Nanobody design against an OsmC family protein

A tyrosine in a glutamate-rich strand marks this site on the OsmC family protein of Caldalkalibacillus thermarum. The starting nanobody was modelled along that strand, also reaching neighbouring strands, a helix and a loop. Every structure and every effect on binding described here came from computation, not experiment.

Target sequence: MKETLTYRAKENGFIINLPYGELHVSGDAQYGFRPYQLLVSAVAVCSGGVLRKILHKQRIKIDDIALSAEVTRREEGAQEIEKIHIHFKITGKNLSEQKIEKALALTRKHCSMVQSVKDSIEISESYELIDPEEN

Starting nanobody: EVQLVESGGGLVQPGGSLRLSCAASGRYFLPSVVGWFRQAPGKGRELVASINLFDGKTYYPDSVEGRFTISRDNAKRMVYLQMNSLRAEDTAVYYCAAGSIIYGRTRYRYWGQGTQVTVSS

Predicted starting complex, target first:
Amino acid sequence: MKETLTYRAKENGFIINLPYGELHVSGDAQYGFRPYQLLVSAVAVCSGGVLRKILHKQRIKIDDIALSAEVTRREEGAQEIEKIHIHFKITGKNLSEQKIEKALALTRKHCSMVQSVKDSIEISESYELIDPEEN
Amino acid sequence: EVQLVESGGGLVQPGGSLRLSCAASGRYFLPSVVGWFRQAPGKGRELVASINLFDGKTYYPDSVEGRFTISRDNAKRMVYLQMNSLRAEDTAVYYCAAGSIIYGRTRYRYWGQGTQVTVSS
């Protein structure tokens, strides 16, 4: 399946109208979202969404998933992204370490954004489990 | 799976220093906490340092505080233990261990094979 995305130039960036809304992209954060942050966001949020879906299919009830992503870029040259580490804060009662670790392994395998970049960017994951009643 | 390899152990005189290194490798998971444990013959494993890999918070028991320092190099996936002012009672096998925070407590699930530290005259 093929899809064409069409962008229009604006002063100091580019713009596209997507079904959800207007997206402004620029190397200068004053004029749009930075390209590298969009790439990292795509990888992290894809991972979070896949994990949520897998846990639901396995009937593992959770209250929340919060994500953080640590990105490492080369300091010279094109300053390309070398590493993305995604930390999952998973809130829920009586969660099993083994089941969560298995779900994270399946998440990596089924996350299209991770699979799209795995040969050029080192992707890693970690997690912690949080009891909703202990805050 | 996370794999841990320690290095830097050896024989040192009392009052000397050693720096232990822990190399972490793995395809999918980077631990959120790394700790150094030691085990003298006939005794249980004792935590001597830990570091949270995201906020850098460290912990040391009283027996080594002020003498041992844990640090990390995220780009190299390395964790170090600097041991100064070594004493005979520091003689042990030192293990690097890694884990996750589970309901407020660190669960160390991945262990290296250990490196021997011997402090003697």

Numbering runs sequentially along each chain, not by an antibody scheme. All replacements were in the binder, and the starting design served as the first lead.

Trial 1 made Y28G and L30M in CDR1. Y28 had rested on target R108 and L30 on target H85, and both had backbone hydrogen bonds to target E125. With the pair in place, predicted binding was stronger than for the starting design, and both were kept. G28 only grazed E125, while M30 retained the leucine's contacts and added target S124. The longer, flexible methionine may have fitted the strands better, though neither replacement was tested alone.

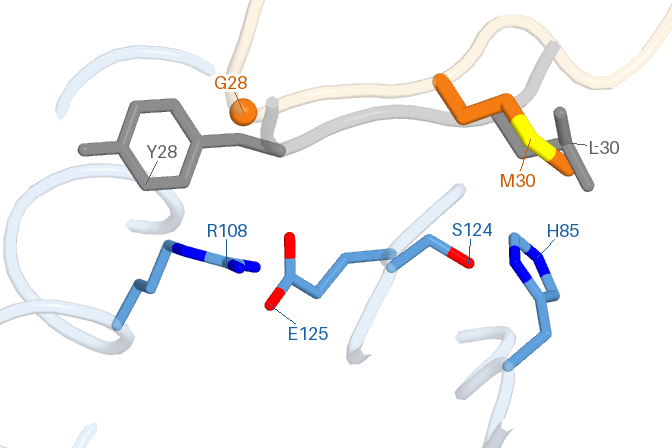
Y28G and L30M near target H85, R108, S124 and E125, with old side chains gray, new ones orange and target residues blue. These views use one predicted model apiece and draw its polar contacts as dashes; the text counts only contacts that most of the models share.

Trial 2 made S100G and G104Y in CDR3, where S100 lay against target Y127 and G104 brushed target L129. The models suggested that these replacements would severely compromise binding, and they were dropped. No reliable pose emerged. Adding a glycine at one position and removing one at another may have disturbed the loop's shape.

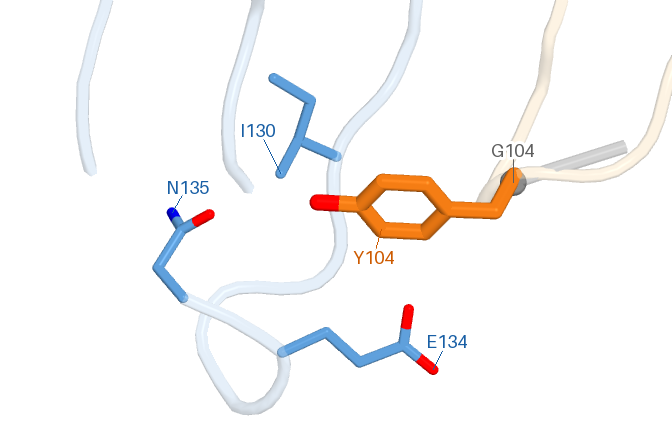
G104Y overlaid on the earlier pose, near target I130, E134 and N135.

Trial 3 made S100P alone, at the same serine beside target Y127. The variant's predicted binding outperformed the current lead, and it took over. P100 still lay against Y127, while binder F29 picked up target L104 and E125, and binder I101 met target E128. Proline restricts the backbone, so it plausibly held CDR3 in a shape suited to the strand.

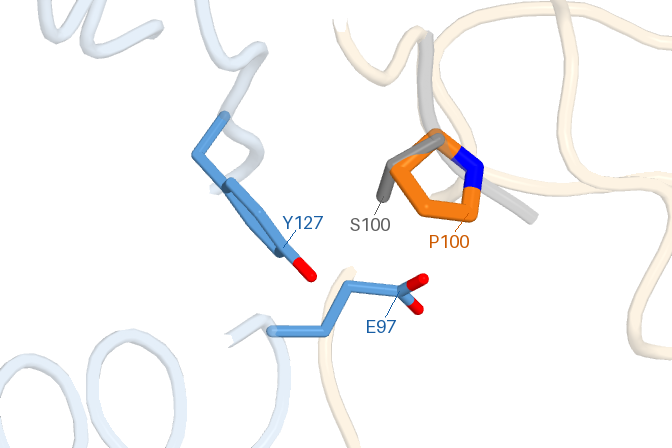
S100P beside target E97 and Y127.

Trial 4 combined N52K and F54S in CDR2 with I101L in CDR3. N52 had no lasting contact, F54 leaned on target H87, and I101 touched target E128 and paired its backbone with target L129. With all three in place, computed binding was stronger than for the current lead, and they were carried forward. S54 and L101 kept their predecessors' contacts. K52 formed a salt bridge with E128, despite sitting near the like charge of target K89, and framework R77 formed one with target E122. Better charge pairing was a likely contributor, but the credit could not be divided.

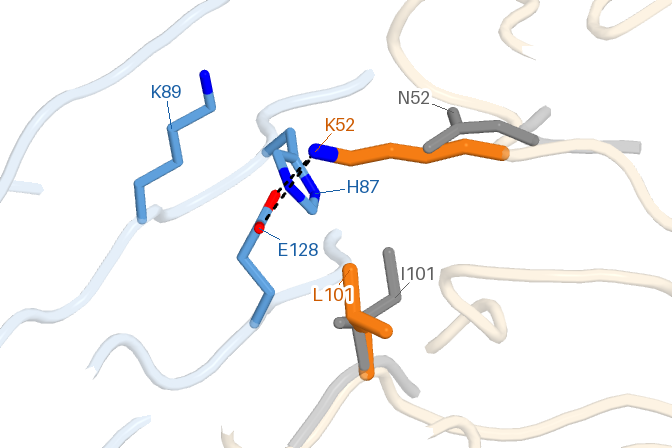
I101L and N52K near target H87, K89 and E128.

Trial 5 made F29N in CDR1 and R109K in CDR3. F29 had covered target E101, L104 and E125, and R109 had salt bridges to target E97 and E101. Binding was predicted to improve, and the variant became the current lead. N29 gave up the ring's packing and made a backbone hydrogen bond to E125, while K109 kept the salt bridges. A small polar residue may have suited these acidic surroundings, although the lysine could also have helped.

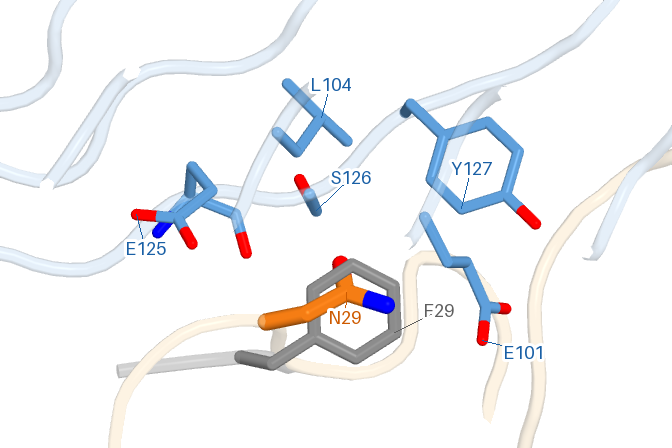
F29N near target E101, L104, E125 and Y127.

Trial 6 made S54I, at the CDR2 serine touching target H87. The variant's modelled binding roughly paralleled the current lead, so serine stayed. I54 touched the same histidine, and its extra hydrophobic bulk apparently added little.

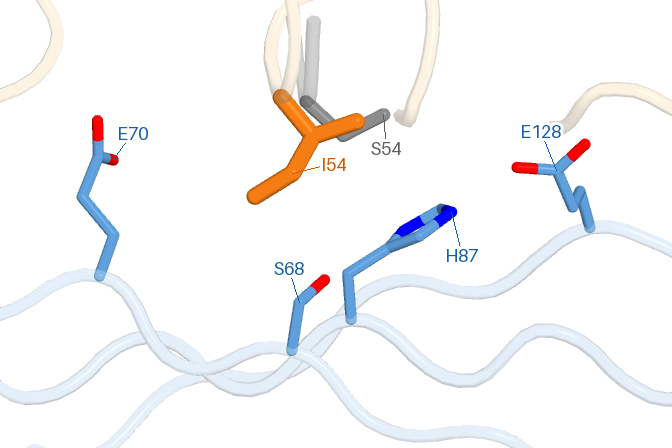
S54I near target S68, E70, H87 and E128.

Trial 7 made P100T, at the CDR3 proline now nestled against target E97 and Y127. With threonine in place, predicted binding was far weaker than for the current lead, and proline stayed. T100 reached only Y127, and binder N29 lost its hydrogen bond to target E125. Losing the ring's rigidity and fit may have shifted the binder.

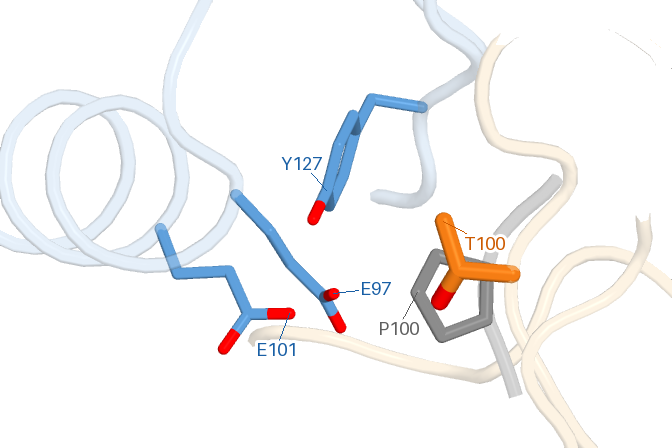
P100T beside target E97, E101 and Y127.

Trial 8 made G28Y and S32R in CDR1 and S54L in CDR2. G28 by then paired its backbone with target E125, S32 hydrogen-bonded to the backbone of target Y127, and S54 touched target H87. The set was expected to compromise binding badly and was discarded. Y28 lay on target R108 and E125, R32 moved to H87 and target S126, and L54 only skimmed target E70. The bond to Y127 vanished, as did those from binder N29 to E125 and binder K52 to target E128. The larger side chains may have displaced the loops.

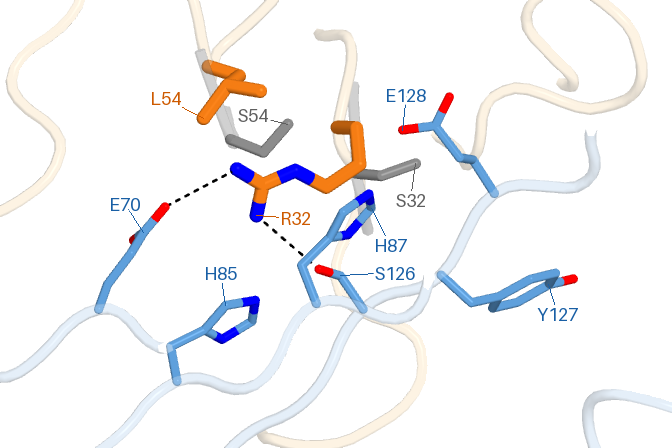
S32R and S54L near target E70, H87, S126 and Y127.

Trial 9 combined S32K in CDR1 with L101S and I102T in CDR3. S32 bonded to the backbone of target Y127, L101 lay along target E128 and L129, and I102 sat among target E97, Y127 and L129. The variant fell far short of the current lead in predicted binding and was set aside. It had no dependable pose. Smaller polar residues probably weakened CDR3's hydrophobic packing, and lysine may have crowded position 32.

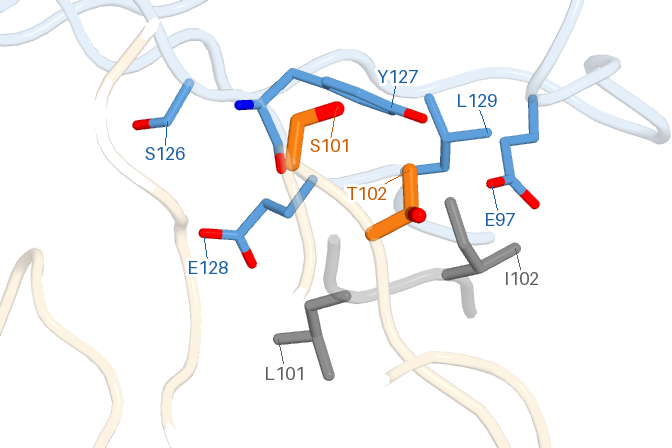
I102T and L101S overlaid on the earlier pose, near target E97, Y127, E128 and L129.

Trial 10 made N29D and L101P, at CDR1 and CDR3 residues with backbone bonds to target E125 and L129 respectively. With these in place, computed binding was much weaker than for the current lead, and neither was kept. The binder could not be placed with confidence. Aspartate may have been repelled by the nearby glutamates, and proline lacks the amide hydrogen used in strand pairing.

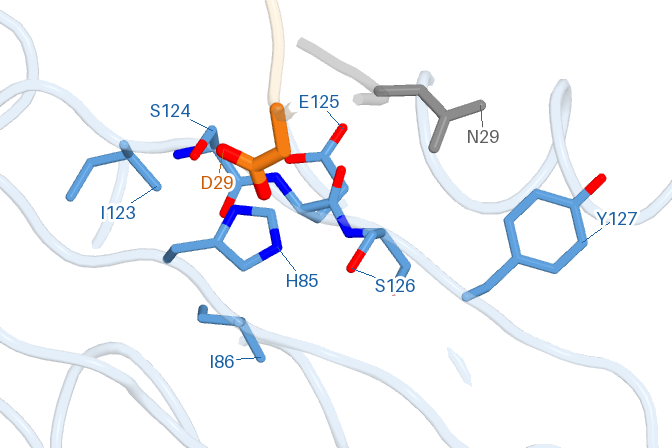
N29D overlaid on the earlier pose, near target S124, E125, S126 and Y127.

Trial 11 made G28P in CDR1 and Y103H in CDR3. G28 paired with target E125. Y103 hydrogen-bonded to the backbone of target G92, N94 and L95, paired with target L129, and lay against L129, I130 and D131. Binding was predicted to suffer heavily, and the pair was dropped. P28 kept the E125 bond and touched target R108, but binder N29 lost its own bond to E125. H103 held on to L129 and D131 but lost the G92–L95 loop, probably because histidine is too short to reach it.

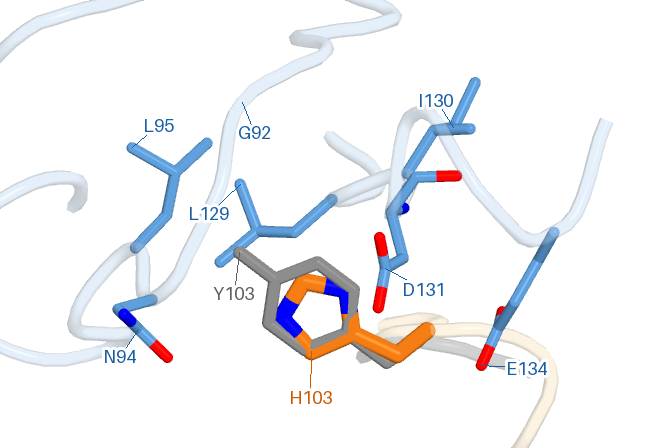
Y103H near target G92, N94, L95, L129 and D131.

Trial 12 made L101Y and Y103L in CDR3, where L101 lay on target E128 and Y103 reached the target's G92–L95 loop. The variant's modelled binding greatly underperformed the current lead, which stood. No convincing pose was found. Leucine cannot supply tyrosine's side-chain hydrogen bonds, and a ring at 101 may also have fitted poorly.

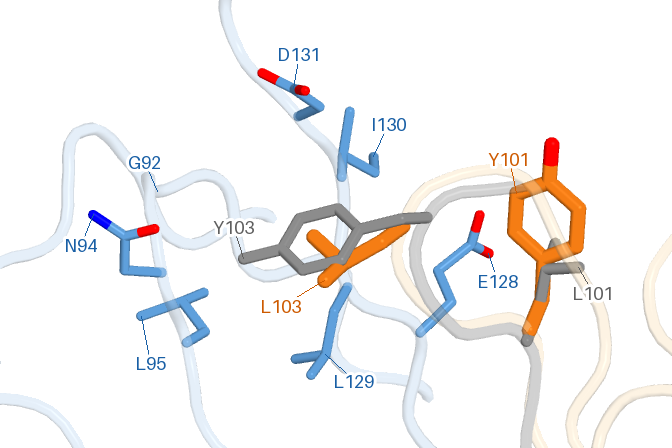
Y103L and L101Y near target G92, N94, L95, E128 and L129.

Trial 13 paired P31S, at a CDR1 proline in faint contact with target S126, with Y103L, at the tyrosine bonded to the target loop. With both in place, predicted binding was far weaker than for the current lead, and they were discarded. The pose was again uncertain. The shared Y103L was a natural suspect, though losing the proline could have loosened CDR1.

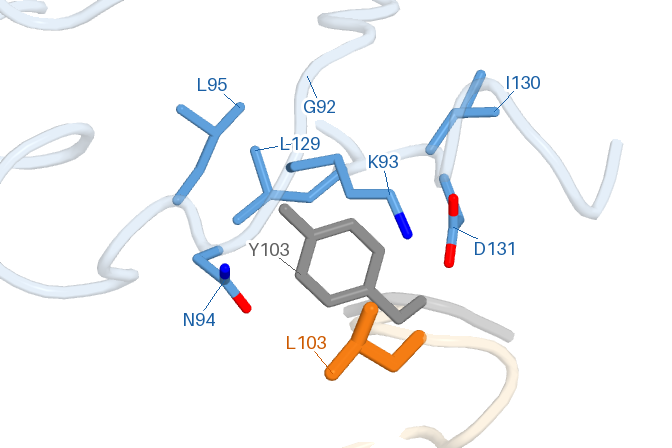
Y103L overlaid on the earlier pose, near target G92, N94, L95 and L129.

Trial 14 made G28Y, at the glycine paired with target E125, and P100W, at the proline against target E97 and Y127. The models indicated that binding would be sharply compromised, so neither was kept. Y28 scarcely met target S124, W100 lay on target S126, and binder N29 lost its E125 bond. Tryptophan was probably too large for the proline's place.

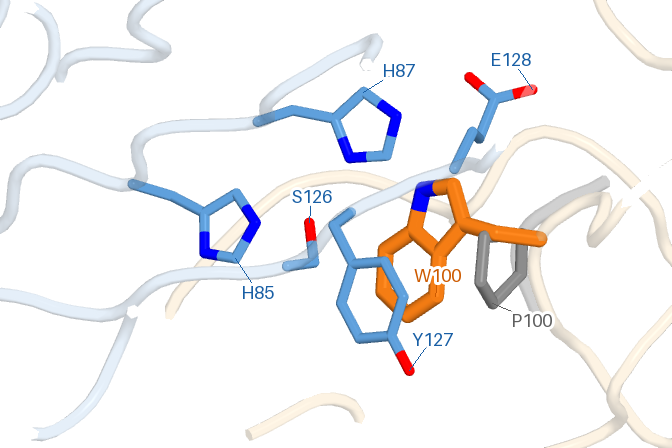
P100W near target H87, S126, Y127 and E128, with the old binder overlaid on the new pose.

Trial 15 made S54W in CDR2 and R107Y in CDR3. S54 touched target H87, and R107 had a salt bridge to target E97. The variant underperformed the current lead in predicted binding and was not adopted. W54 spread over target H87, K89 and E128, hydrogen-bonding to H87 and E128, but binder K52 lost its bridge to E128. Y107 found no stable partner, and binder I102 left E97. The added packing apparently did not repay the lost charge pairs.

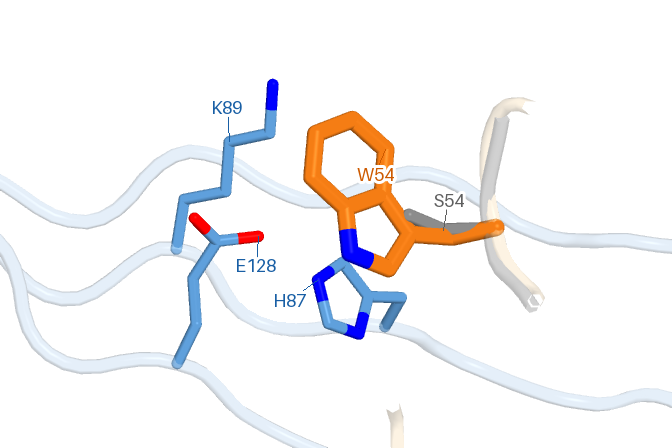
S54W near target H87, K89 and E128.

Trial 16 made G28A, at the glycine paired with target E125, and Y103F, at the tyrosine bonded to target G92, N94 and L95. With these in place, computed binding was much weaker than for the current lead, and both were dropped. No trustworthy pose resulted. Phenylalanine keeps the ring but lacks the hydroxyl, which pointed to those hydrogen bonds, although the alanine could not be ruled out.

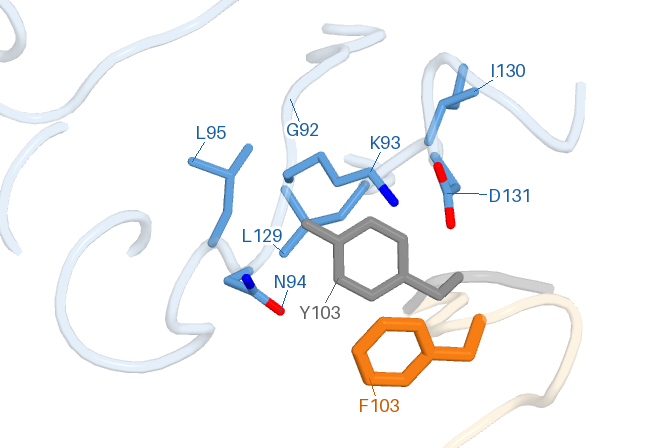
Y103F overlaid on the earlier pose, near target G92, N94, L95 and L129.

Trial 17 made S32Y, at the CDR1 serine bonded to the backbone of target Y127. Binding was expected to be severely compromised, and serine stayed. Y32 lay on target H87 and E128 and hydrogen-bonded to E128. The Y127 bond was lost, along with binder K52's salt bridge and binder N29's bond to target E125. As with arginine and lysine, the side chain was probably too long for a spot so close to the strand.

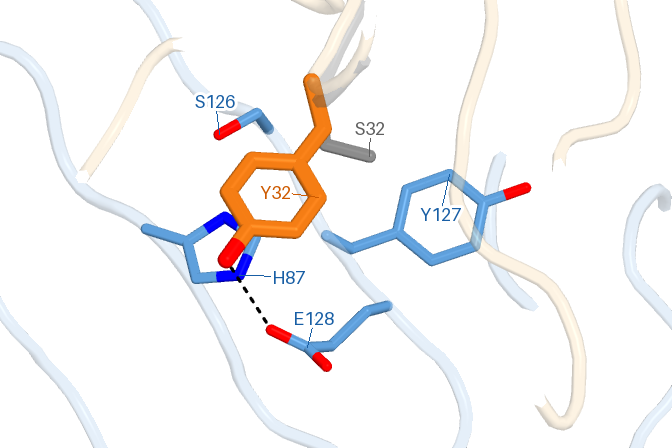
S32Y near target H87, S126, Y127 and E128.

The best design overall came from trial 5 and carried Y28G, F29N, L30M, N52K, F54S, S100P, I101L and R109K. Its modelled interface was confident, and its predicted binding was far better than that of the starting design.

Final nanobody: EVQLVESGGGLVQPGGSLRLSCAASGRGNMPSVVGWFRQAPGKGRELVASIKLSDGKTYYPDSVEGRFTISRDNAKRMVYLQMNSLRAEDTAVYYCAAGPLIYGRTRYKYWGQGTQVTVSS

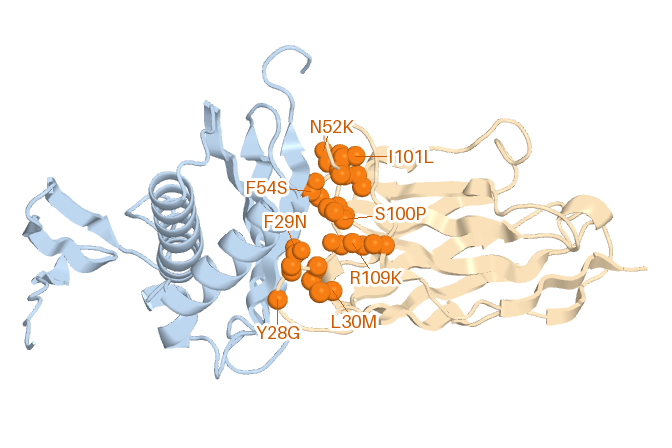
The final complex, with the target pale blue, the binder pale orange and side chains that differ from the start as orange spheres.

The predictions favored a binder that followed the target's E125–L129 strand with backbone hydrogen bonds, from G28, N29 and M30 at one end and L101 and Y103 at the other. Single replacements gave the clearest preferences: a small serine at binder position 32 and proline at 100, both against target Y127. The models also favored hydrophobic side chains at 101 and 102, and tyrosine at 103 to reach the G92–L95 loop, though these positions were only changed alongside others.

Around the strand, the favored design met target glutamates with positive charges: K52 at E128, R77 at E122, R107 at E97, and K109 at E97 and E101. Binder position 54 accepted serine or isoleucine about equally. The predictions argued against bulk at 32 or 100 and, less directly, against acid at 29, proline at 101, losing the hydroxyl at 103, or trading salt bridges for aromatic packing.